Biochemist: The target is a peptidase from Actinomycetes, possibly shown as one domain. Its site poses a mixed chemical problem: V48, L49, V52 and V64 form a greasy patch, while charged residues such as R61, R77, E56, E68 and E81 lie around it. A binder has to bury oily side chains and still satisfy the charges. What do we start from?
Target sequence: MIDSRQRLFLGSAGLGALPGWMSALPDVPRRAVLVPTAANPLADAPFVLRAVEVLESAGSRVGVLDLECARATQVERALREAELVFVTGGYAMFLLEHVRRTGFDQIVSDAVRGGSLSYAGISAGAALAGPDLEHLRDADDPGTVASSRGLGLVPFVVLAHRDRGRAARHDRLAAEHGDPSRFVSLSDDQAVAVTGTAWELLSSP
Starting nanobody: QVQLQESGGGLVQAGGSLRLSCAASGSLSGPYYLTWYRQAPGKQREWVATMLTPRRTLYASSVEGRFTLSRDNAKNTVYLQMNSLKPEDTAVYYCNLNPDFEQYWGQGTQVTVSS

Computed backbone of the complex, before any changes:
């Protein structure tokens, strides 16, 4: 099915293209929910505050929704009231555990497909929008999941941080899968803007 | 509506300590994050510290290791413990509270560090 109403920004690290993408949305977001949950196990995560700052400078009021601590009703209310959800990077399985536990996955998928909510994700948050996160499982990831299935909003998995020594691994995954379009490998200054089923590569330093 | 009141400022000698409080009046439901800023005369407002979630606090490099955020949810109050104060820390300190897509500012509390 064609999801012509959905809008996604899926990046590796840099947020340079995010404000421009936000300003080009049909309705410029006034309220954004930031989900920092993937970063919680990291001792140092300055990119979380940086994301808040970028969203605010682009004109959004930011609500912080930490899925590790949230109840399902809080998730429903926050996501109903927002026009944009931003999911940070960090540990993919830890993120997915709380995405499932809180019902975030169902609410976001329905709202994004329906066009009432736009999605932005970086690294693990970008990969979450795809079909499956198994290739993002790190040995030190504290998350516990029965399934590594993602939100399924796009048919590809973003593989972040290509320019951090991961290019060979990313190319091998694509070759072994048999469909090279299954993975989108991004360097840190790159992002993908998705409109419905179409997407384009952006420079996002 | 929520109103914020900073307190705990004052005059202290270099090397001393102060604890600032930012107390919210009114009902706060749900999660919120709080930022401390400071502004010296003739200078731009400077970010000091943010408590994004109970598990994620961040500090400007100029204060890291000397300042500590904490909160008391029963009192709807966030504290900024300031140790090893320097004359460069002299400023009006403001708290900024961001619950549920809203933003509230306190009126500020003066901190003066004498050499």
């Amino acid at each position: 099915m064609i999801d012509s109403r959905q809008r996604l920004f899926l990046g590796s690290a840099g947020l340079g293209a995010l404000p421009g993408w936000m300003s080009a949305l049909p309705d410029v977001p006034r309220r954004a929910v930031l989900v920092p949950t993937a970063a919680n196990p990291l001792a140092d995560a300055p990119f979380v505050l940086r994301a808040v700052e970028v969203l605010e400078s682009a004109g959004s009021r930011v609500g912080v929704l930490d899925l590790e601590c949230a109840r399902a009703t809080q998730v429903e209310r926050a996501l109903r009231e927002a026009e944009l959800v931003f999911v940070t990077g960090g540990y993919a399985m830890f993120l997915l555990e709380h995405v499932r536990r809180t019902g975030f996955d169902q609410i976001v998928s329905d709202a994004v497909r329906g066009g009432s909510l736009s999605y932005a994700g970086i690294s693990a948050g970008a990969a979450l929008a795809g079909p499956d996160l198994e290739h993002l499982r790190d040995a030190d990831d504290p998350g516990t999941v029965a399934s590594s299935r993602g939100l399924g909003l796009v048919p590809f998995v973003v593989l972040a941080h290509r320019d951090r020594g991961r290019a060979a691994r990313h190319d091998r995954l694509a070759a072994e899968h048999g469909d090279p379009s299954r993975f989108v490998s991004l360097s840190d200054d790159q992002a993908v803007a998705v409109t419905g089923t179409a997407w384009e590569l952006l420079s996002s330093p | 509506q929520v109103q914020l009141q900073e307190s705990g400022g004052g005059l202290v000698q270099a090397g001393g300590s102060l604890r600032l409080s930012c107390a919210a009046s009114g009902s706060l439901s749900g999660p919120y994050y709080l930022t401390w800023y400071r502004q010296a005369p003739g200078k731009q407002r400077e970010w000091v510290a943010t408590m994004l979630t109970p598990r994620r606090t961040l500090y400007a490099s100029s204060v890291e290791g000397r300042f500590t955020l904490s909160r008391d949810n029963a009192k709807n109050t966030v504290y900024l413990q300031m140790n090893s104060l320097k004359p460069e820390d002299t400023a009006v300190y403001y708290c900024n509270l961001n619950p549920d897509f809203e933003q509230y500012w306190g009126q500020g509390t003066q901190v003066t560090v004498s050499s």

Structural biologist: A single-domain antibody, numbered here sequentially along the chain rather than by an antibody scheme. Its Y33, L52 and F101 supply much of the nonpolar contact, while R55 and D100 form salt bridges with the target's E68 and R77. Everything here is computed, not measured: each binding change is read from how a structure prediction model scores that variant's interface.

Biochemist: Take L58H first. Binder residue L58, in CDR2, only grazes the target's A45, P46 and L49. What does histidine do there?

Structural biologist: The mutation is predicted to be beneficial, by a plain margin, so L58H becomes the incumbent. H58 settles against the target's P46 and L49, and the binder's L52 now also reaches V52. A likely reason is that histidine's ring offers a flat packing surface while tolerating a partly polar setting.

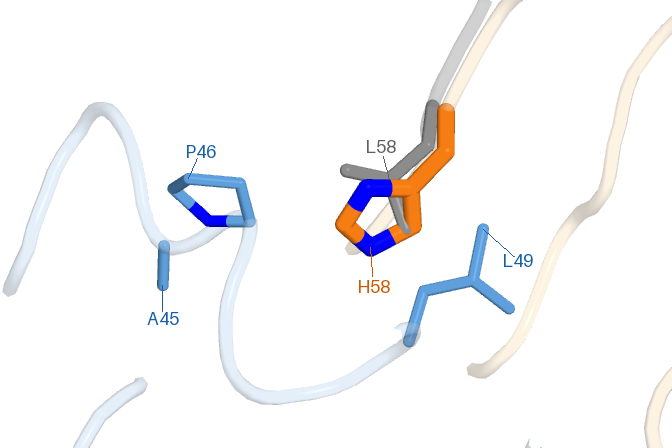
Close-up of L58H, with the old side chain in gray, the new one in orange and the target's A45, P46 and L49 in blue. In every panel, a dashed line is a polar contact in that particular model; the text follows the consensus of the predictions, so the two can differ.

Biochemist: Next is R56G, also in CDR2. The arginine's side chain hydrogen-bonds to the backbone of the target's A39 and L42.

Structural biologist: The predicted effect is neutral, and the incumbent stays. G56 has no lasting contact with the target, though the binder's T53 now packs against D66. Presumably the arginine's hydrogen bonds add little net binding in the model.

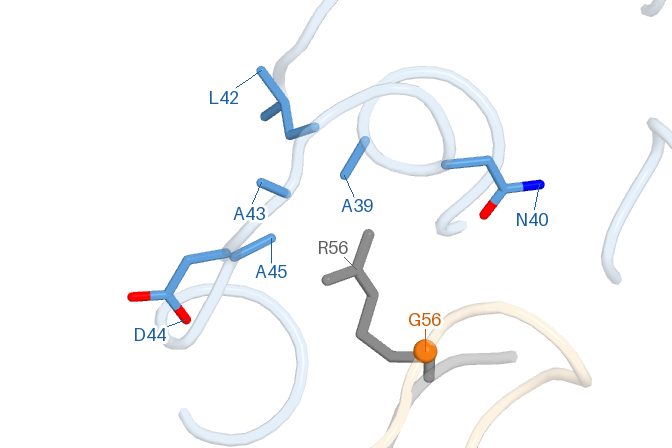
Close-up of R56G, with the target's A39, N40, L42, A43, D44 and A45.

Biochemist: Now L52E. In the incumbent, this CDR2 leucine packs on the target's V48, L49 and V52.

Structural biologist: This one is predicted to be strongly deleterious, so L52 is kept. The model finds no reliable placement for E52, so its contacts can't be read. The probable problem is a charged acid where the target offers only nonpolar side chains.

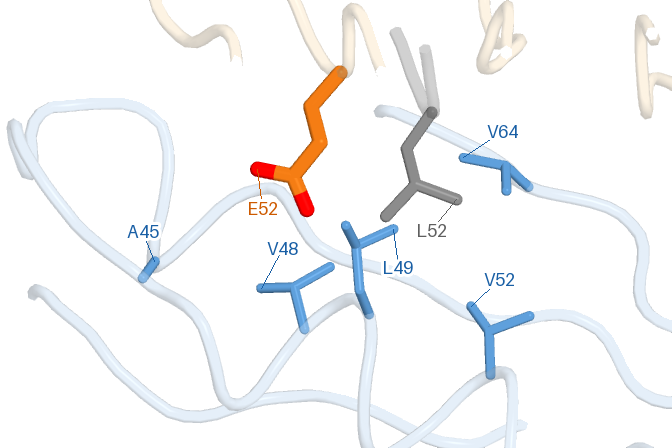
Close-up of L52E, with the target's A45, V48, L49, V52 and V64.

Biochemist: The next variant pairs R56P with F101L. R56 makes the backbone hydrogen bonds we just discussed. F101, in CDR3, lies across the target's R31, A32, V33, R61, V62 and G63.

Structural biologist: By the score, the pair is far inferior to the incumbent and is dropped. Neither new residue has a dependable position. Leucine lacks the aromatic ring of phenylalanine, which may contribute, but the two mutations came together and the blame can't be divided.

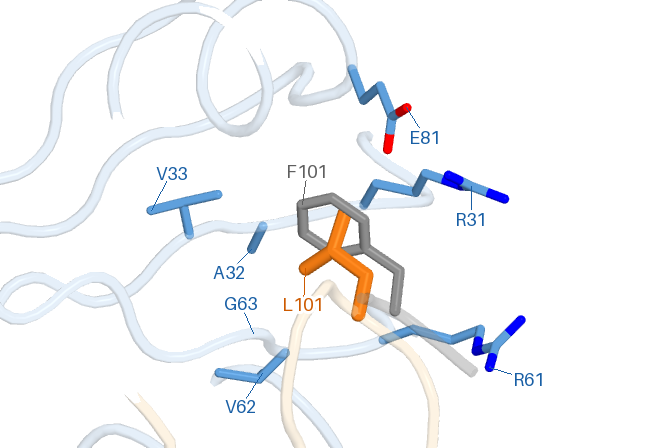
Close-up of F101L, with the target's R31, A32, V33, R61, V62, G63 and E81.

Biochemist: Consider P31Y in CDR1. The proline packs on the target's V64 and L65.

Structural biologist: It is predicted to be tolerated, with no real change in binding, so the incumbent holds. Y31 touches G63, L65, R77 and A78 and hydrogen-bonds to E81. However, the binder's D100 now sits near E81, a like charge, and its T50 loses L49. Those gains and losses may roughly cancel.

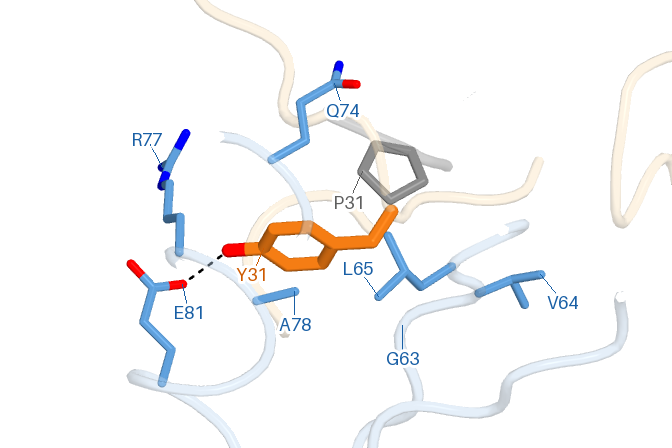
Close-up of P31Y, with the target's G63, V64, L65, Q74, R77, A78 and E81.

Biochemist: Another pair: L52F with F101I. L52 sits on the target's V48, L49 and V52, and F101 covers the stretch from R31 to V33 and from R61 to G63.

Structural biologist: The predicted effect is strongly negative, and neither mutation is carried forward. Both new side chains lack a trustworthy pose. Isoleucine gives up the aromatic ring at 101, and phenylalanine is bulkier than leucine at 52, but this variant can't say which change matters more.

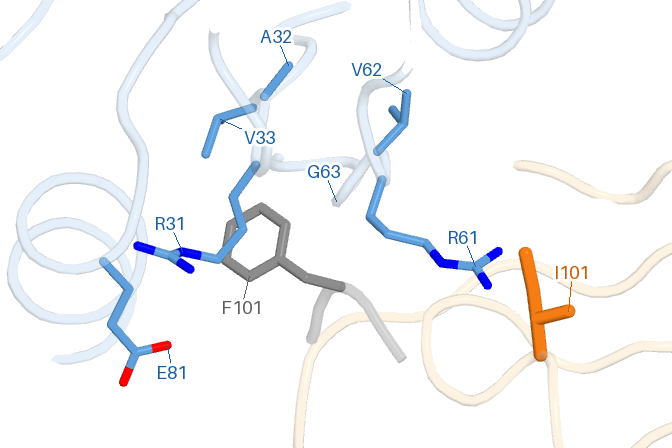
Close-up of F101I, with the variant laid onto the earlier design's pose and the target's R31, A32, V33, R61, V62, G63 and E81 drawn.

Biochemist: What about Y33N, in CDR1? The tyrosine packs on the target's V52, V62 and V64 and hydrogen-bonds to E56.

Structural biologist: It is predicted to be damaging, plainly so, and Y33 remains. N33 makes only slight contact with V62 and V64, and the bond to E56 is gone. The binder's N98 gains a hydrogen bond to the backbone of V62, but that doesn't compensate. Asparagine is probably too small and too polar to replace the tyrosine ring.

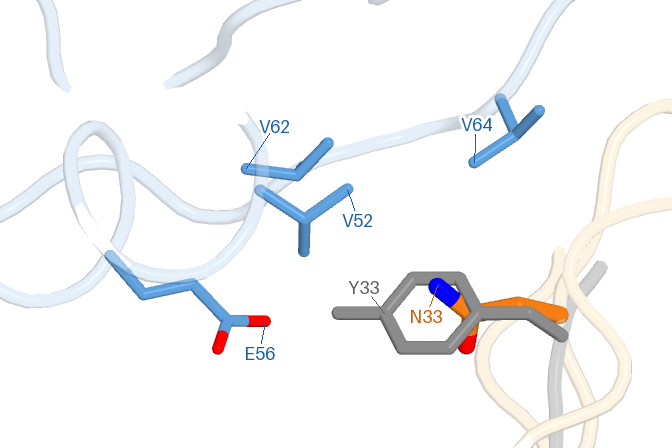
Close-up of Y33N, with the target's V52, E56, V62 and V64.

Biochemist: Then F101W with E102K, neighbors in CDR3. F101 still packs across R31 to V33 and R61 to G63 of the target, while E102 has no steady contact with it.

Structural biologist: The pair is far superior by the score and becomes the incumbent. W101 packs on R31, A32, V33, R61 and E81, and hydrogen-bonds to E81; its own backbone also bonds to R61. Elsewhere, the binder's S29 bonds to R77 and N98 to the backbone of V62. K102 still touches nothing steadily. Tryptophan's larger ring system, which can also hydrogen-bond, plausibly helps, though this variant alone doesn't separate the two mutations.

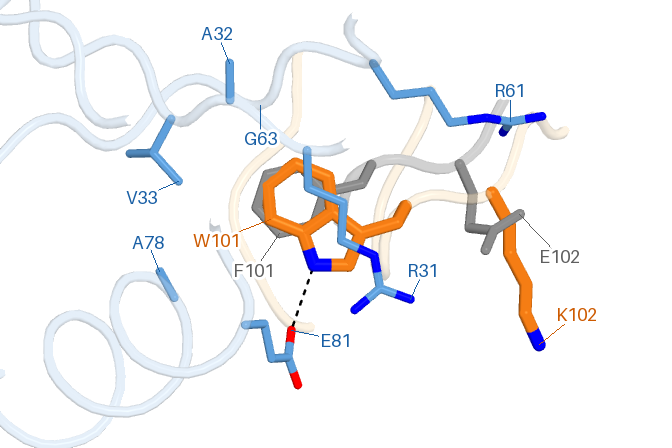
Close-up of F101W and E102K, with the target's R31, A32, V33, R61, G63, A78 and E81.

Biochemist: Staying at that position, W101E replaces the tryptophan, with its packing and its bonds to R61 and E81, by an acid.

Structural biologist: It is predicted to be severely deleterious, and W101 stays. E101 keeps only R61, and the binder's D100 loses its salt bridge with R77. Glutamate likely can't replace the broad aromatic surface, even with an arginine beside it.

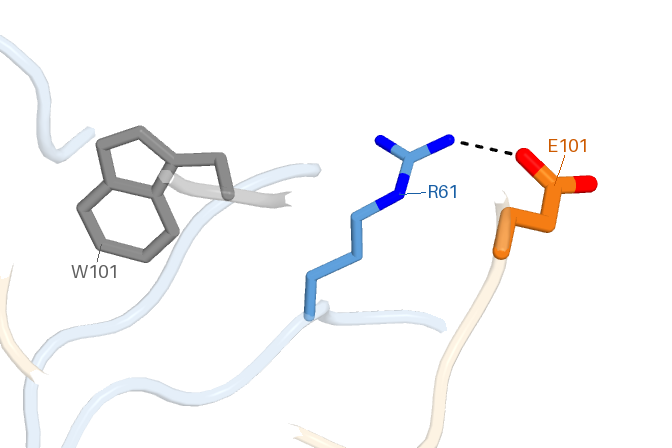
Close-up of W101E, with the old binder laid onto the new pose and the target's R61 drawn.

Biochemist: And W101F, which puts phenylalanine back while K102 stays?

Structural biologist: Again the predicted effect is strongly negative, and the incumbent is unchanged. F101 still packs on R31, V33, R61, V62, G63 and E81, but the hydrogen bonds to R61 and E81 are absent. Phenylalanine is smaller and has no polar group in its side chain, which may explain the loss. This variant also shows that, with K102 in place, the tryptophan itself matters.

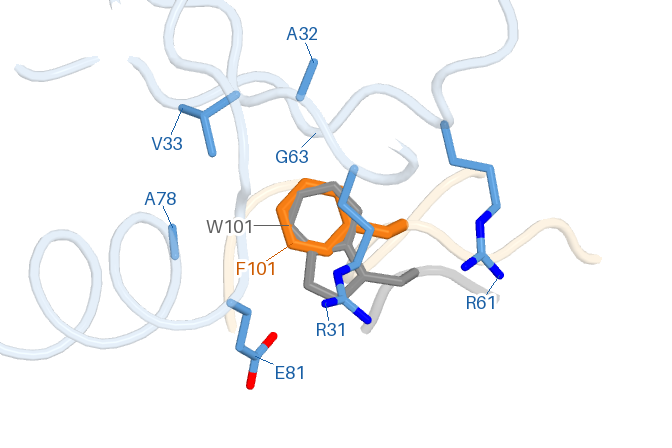
Close-up of W101F, with the target's R31, A32, V33, R61, G63, A78 and E81.

Biochemist: Back to CDR1 with Y32K and Y33F together. Y32 only brushes the target's G63 and V64; Y33 packs on V52 and V64 and hydrogen-bonds to E56.

Structural biologist: The double variant is predicted to be highly damaging, and it is set aside. K32 barely meets V64. F33 packs on V62 and V64 but no longer bonds to E56, as expected for a ring without a hydroxyl. That loss is a candidate cause, but Y32K changed too, so it isn't proven.

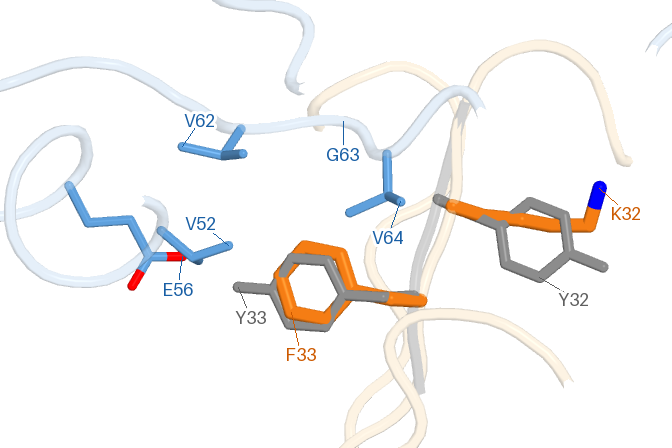
Close-up of Y33F and Y32K, with the target's V52, E56, V62, G63 and V64.

Biochemist: Y33R comes with K102D. The tyrosine has the same contacts as before, and K102 has no steady one.

Structural biologist: By the score this is far inferior, so the incumbent stands. R33 forms a salt bridge with the target's E56 but gives up the packing on V52 and V64. The charge pair apparently doesn't pay for the lost nonpolar contact, although K102D may also contribute.

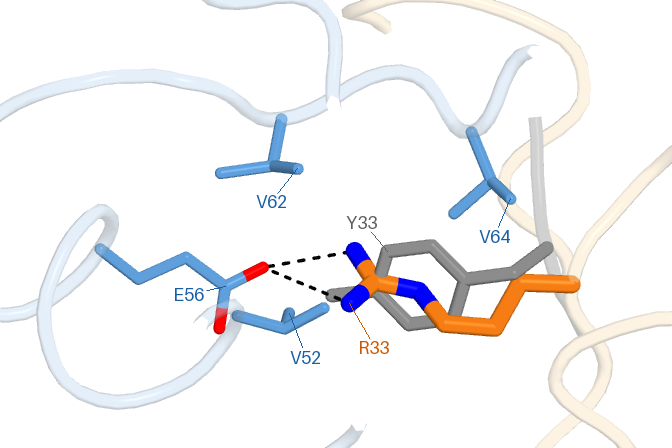
Close-up of Y33R, with the target's V52, E56, V62 and V64.

Biochemist: N98W, in CDR3? The asparagine's side chain hydrogen-bonds to the backbone of the target's V62.

Structural biologist: This mutation is predicted to be strongly deleterious, and N98 is retained. W98 packs on R61 but loses the bond to V62. The likely reason is size: a small polar residue has given way to a very bulky one.

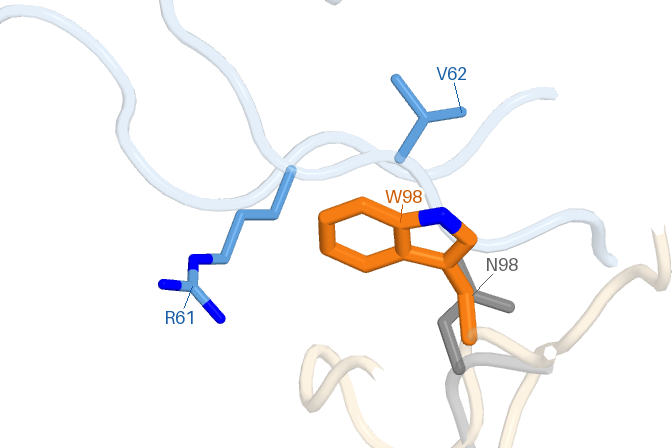
Close-up of N98W, with the target's R61 and V62.

Biochemist: Now R55Y with W101Q. R55, in CDR2, has a salt bridge with the target's E68 and also packs on N40 and bonds to its backbone. W101 has its usual broad contact.

Structural biologist: The predicted effect is negative, and large; both original residues stay. Y55 merely grazes C69, and Q101 hardly meets R61. The variant loses a charge pair and an aromatic surface at once, so the share due to each is unknown.

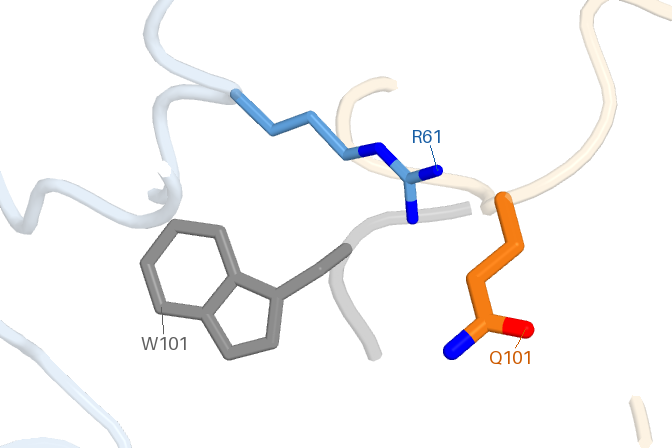
Close-up of W101Q, with the old binder laid onto the new pose and the target's R61 drawn.

Biochemist: Next, R56I with T57L in CDR2. R56 bonds to the backbone of the target's A39 and L42 and packs on A45; T57 has no steady contact.

Structural biologist: The pair is predicted to be advantageous, by a plain margin, and is the new incumbent. I56 packs on P36, A39, N40 and V48, while L57 still has no steady contact. The binder's T53 now hydrogen-bonds to N40, and W101 to the backbone of A32. An oily side chain probably suits this mostly nonpolar spot, though T57L can't be excluded as a contributor.

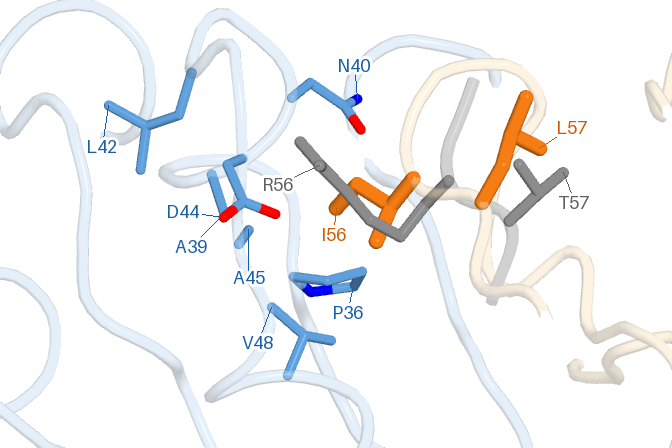
Close-up of R56I and T57L, with the target's P36, A39, N40, L42, D44, A45 and V48.

Biochemist: Where does that leave the best design?

Structural biologist: That last incumbent is the overall best, predicted to be far superior to the start, with a confidently modelled interface. It carries L58H, F101W, E102K, R56I and T57L.
Final nanobody: QVQLQESGGGLVQAGGSLRLSCAASGSLSGPYYLTWYRQAPGKQREWVATMLTPRILHYASSVEGRFTLSRDNAKNTVYLQMNSLKPEDTAVYYCNLNPDWKQYWGQGTQVTVSS

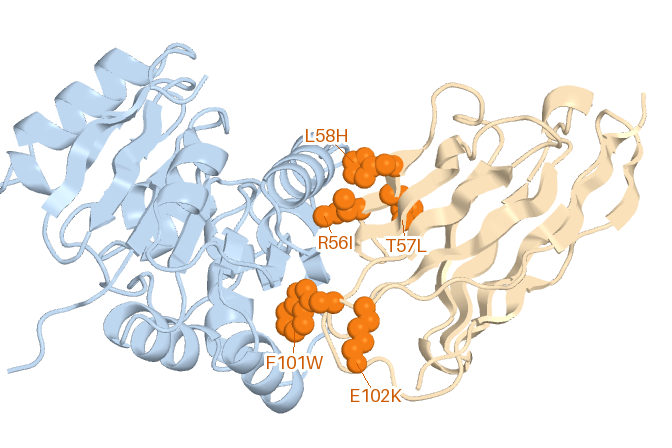
The whole final complex, with the target in pale blue, the binder in pale orange and the side chains that differ from the start as orange spheres.

Biochemist: So what does this target want from a binder?

Structural biologist: The predictions favor a large aromatic at 101, specifically tryptophan, spread over the target's R31 to V33 and R61 and able to hydrogen-bond. Phenylalanine and glutamate each fall far short there; leucine, isoleucine and glutamine fail only in company with other mutations. At 33 they favor tyrosine, which combines packing on V52 and V64 with a bond to E56. Asparagine alone is worse, while phenylalanine and arginine were tried only in pairs.

Biochemist: And the rest?

Structural biologist: Position 52 wants a nonpolar side chain: leucine works and an acid doesn't, with phenylalanine unresolved. Position 98 favors small, polar asparagine over tryptophan. Histidine beats leucine at 58. At 56 the arginine looks dispensable, and isoleucine looks promising, if T57L isn't the real source of the gain. Position 31 accepts proline or tyrosine. Keeping R55 opposite E68 and D100 opposite R77 is sensible, but neither is tested alone. Above all, avoid placing acids against the greasy patch, trading Y33's packing for charge, or shrinking the aromatic at 101.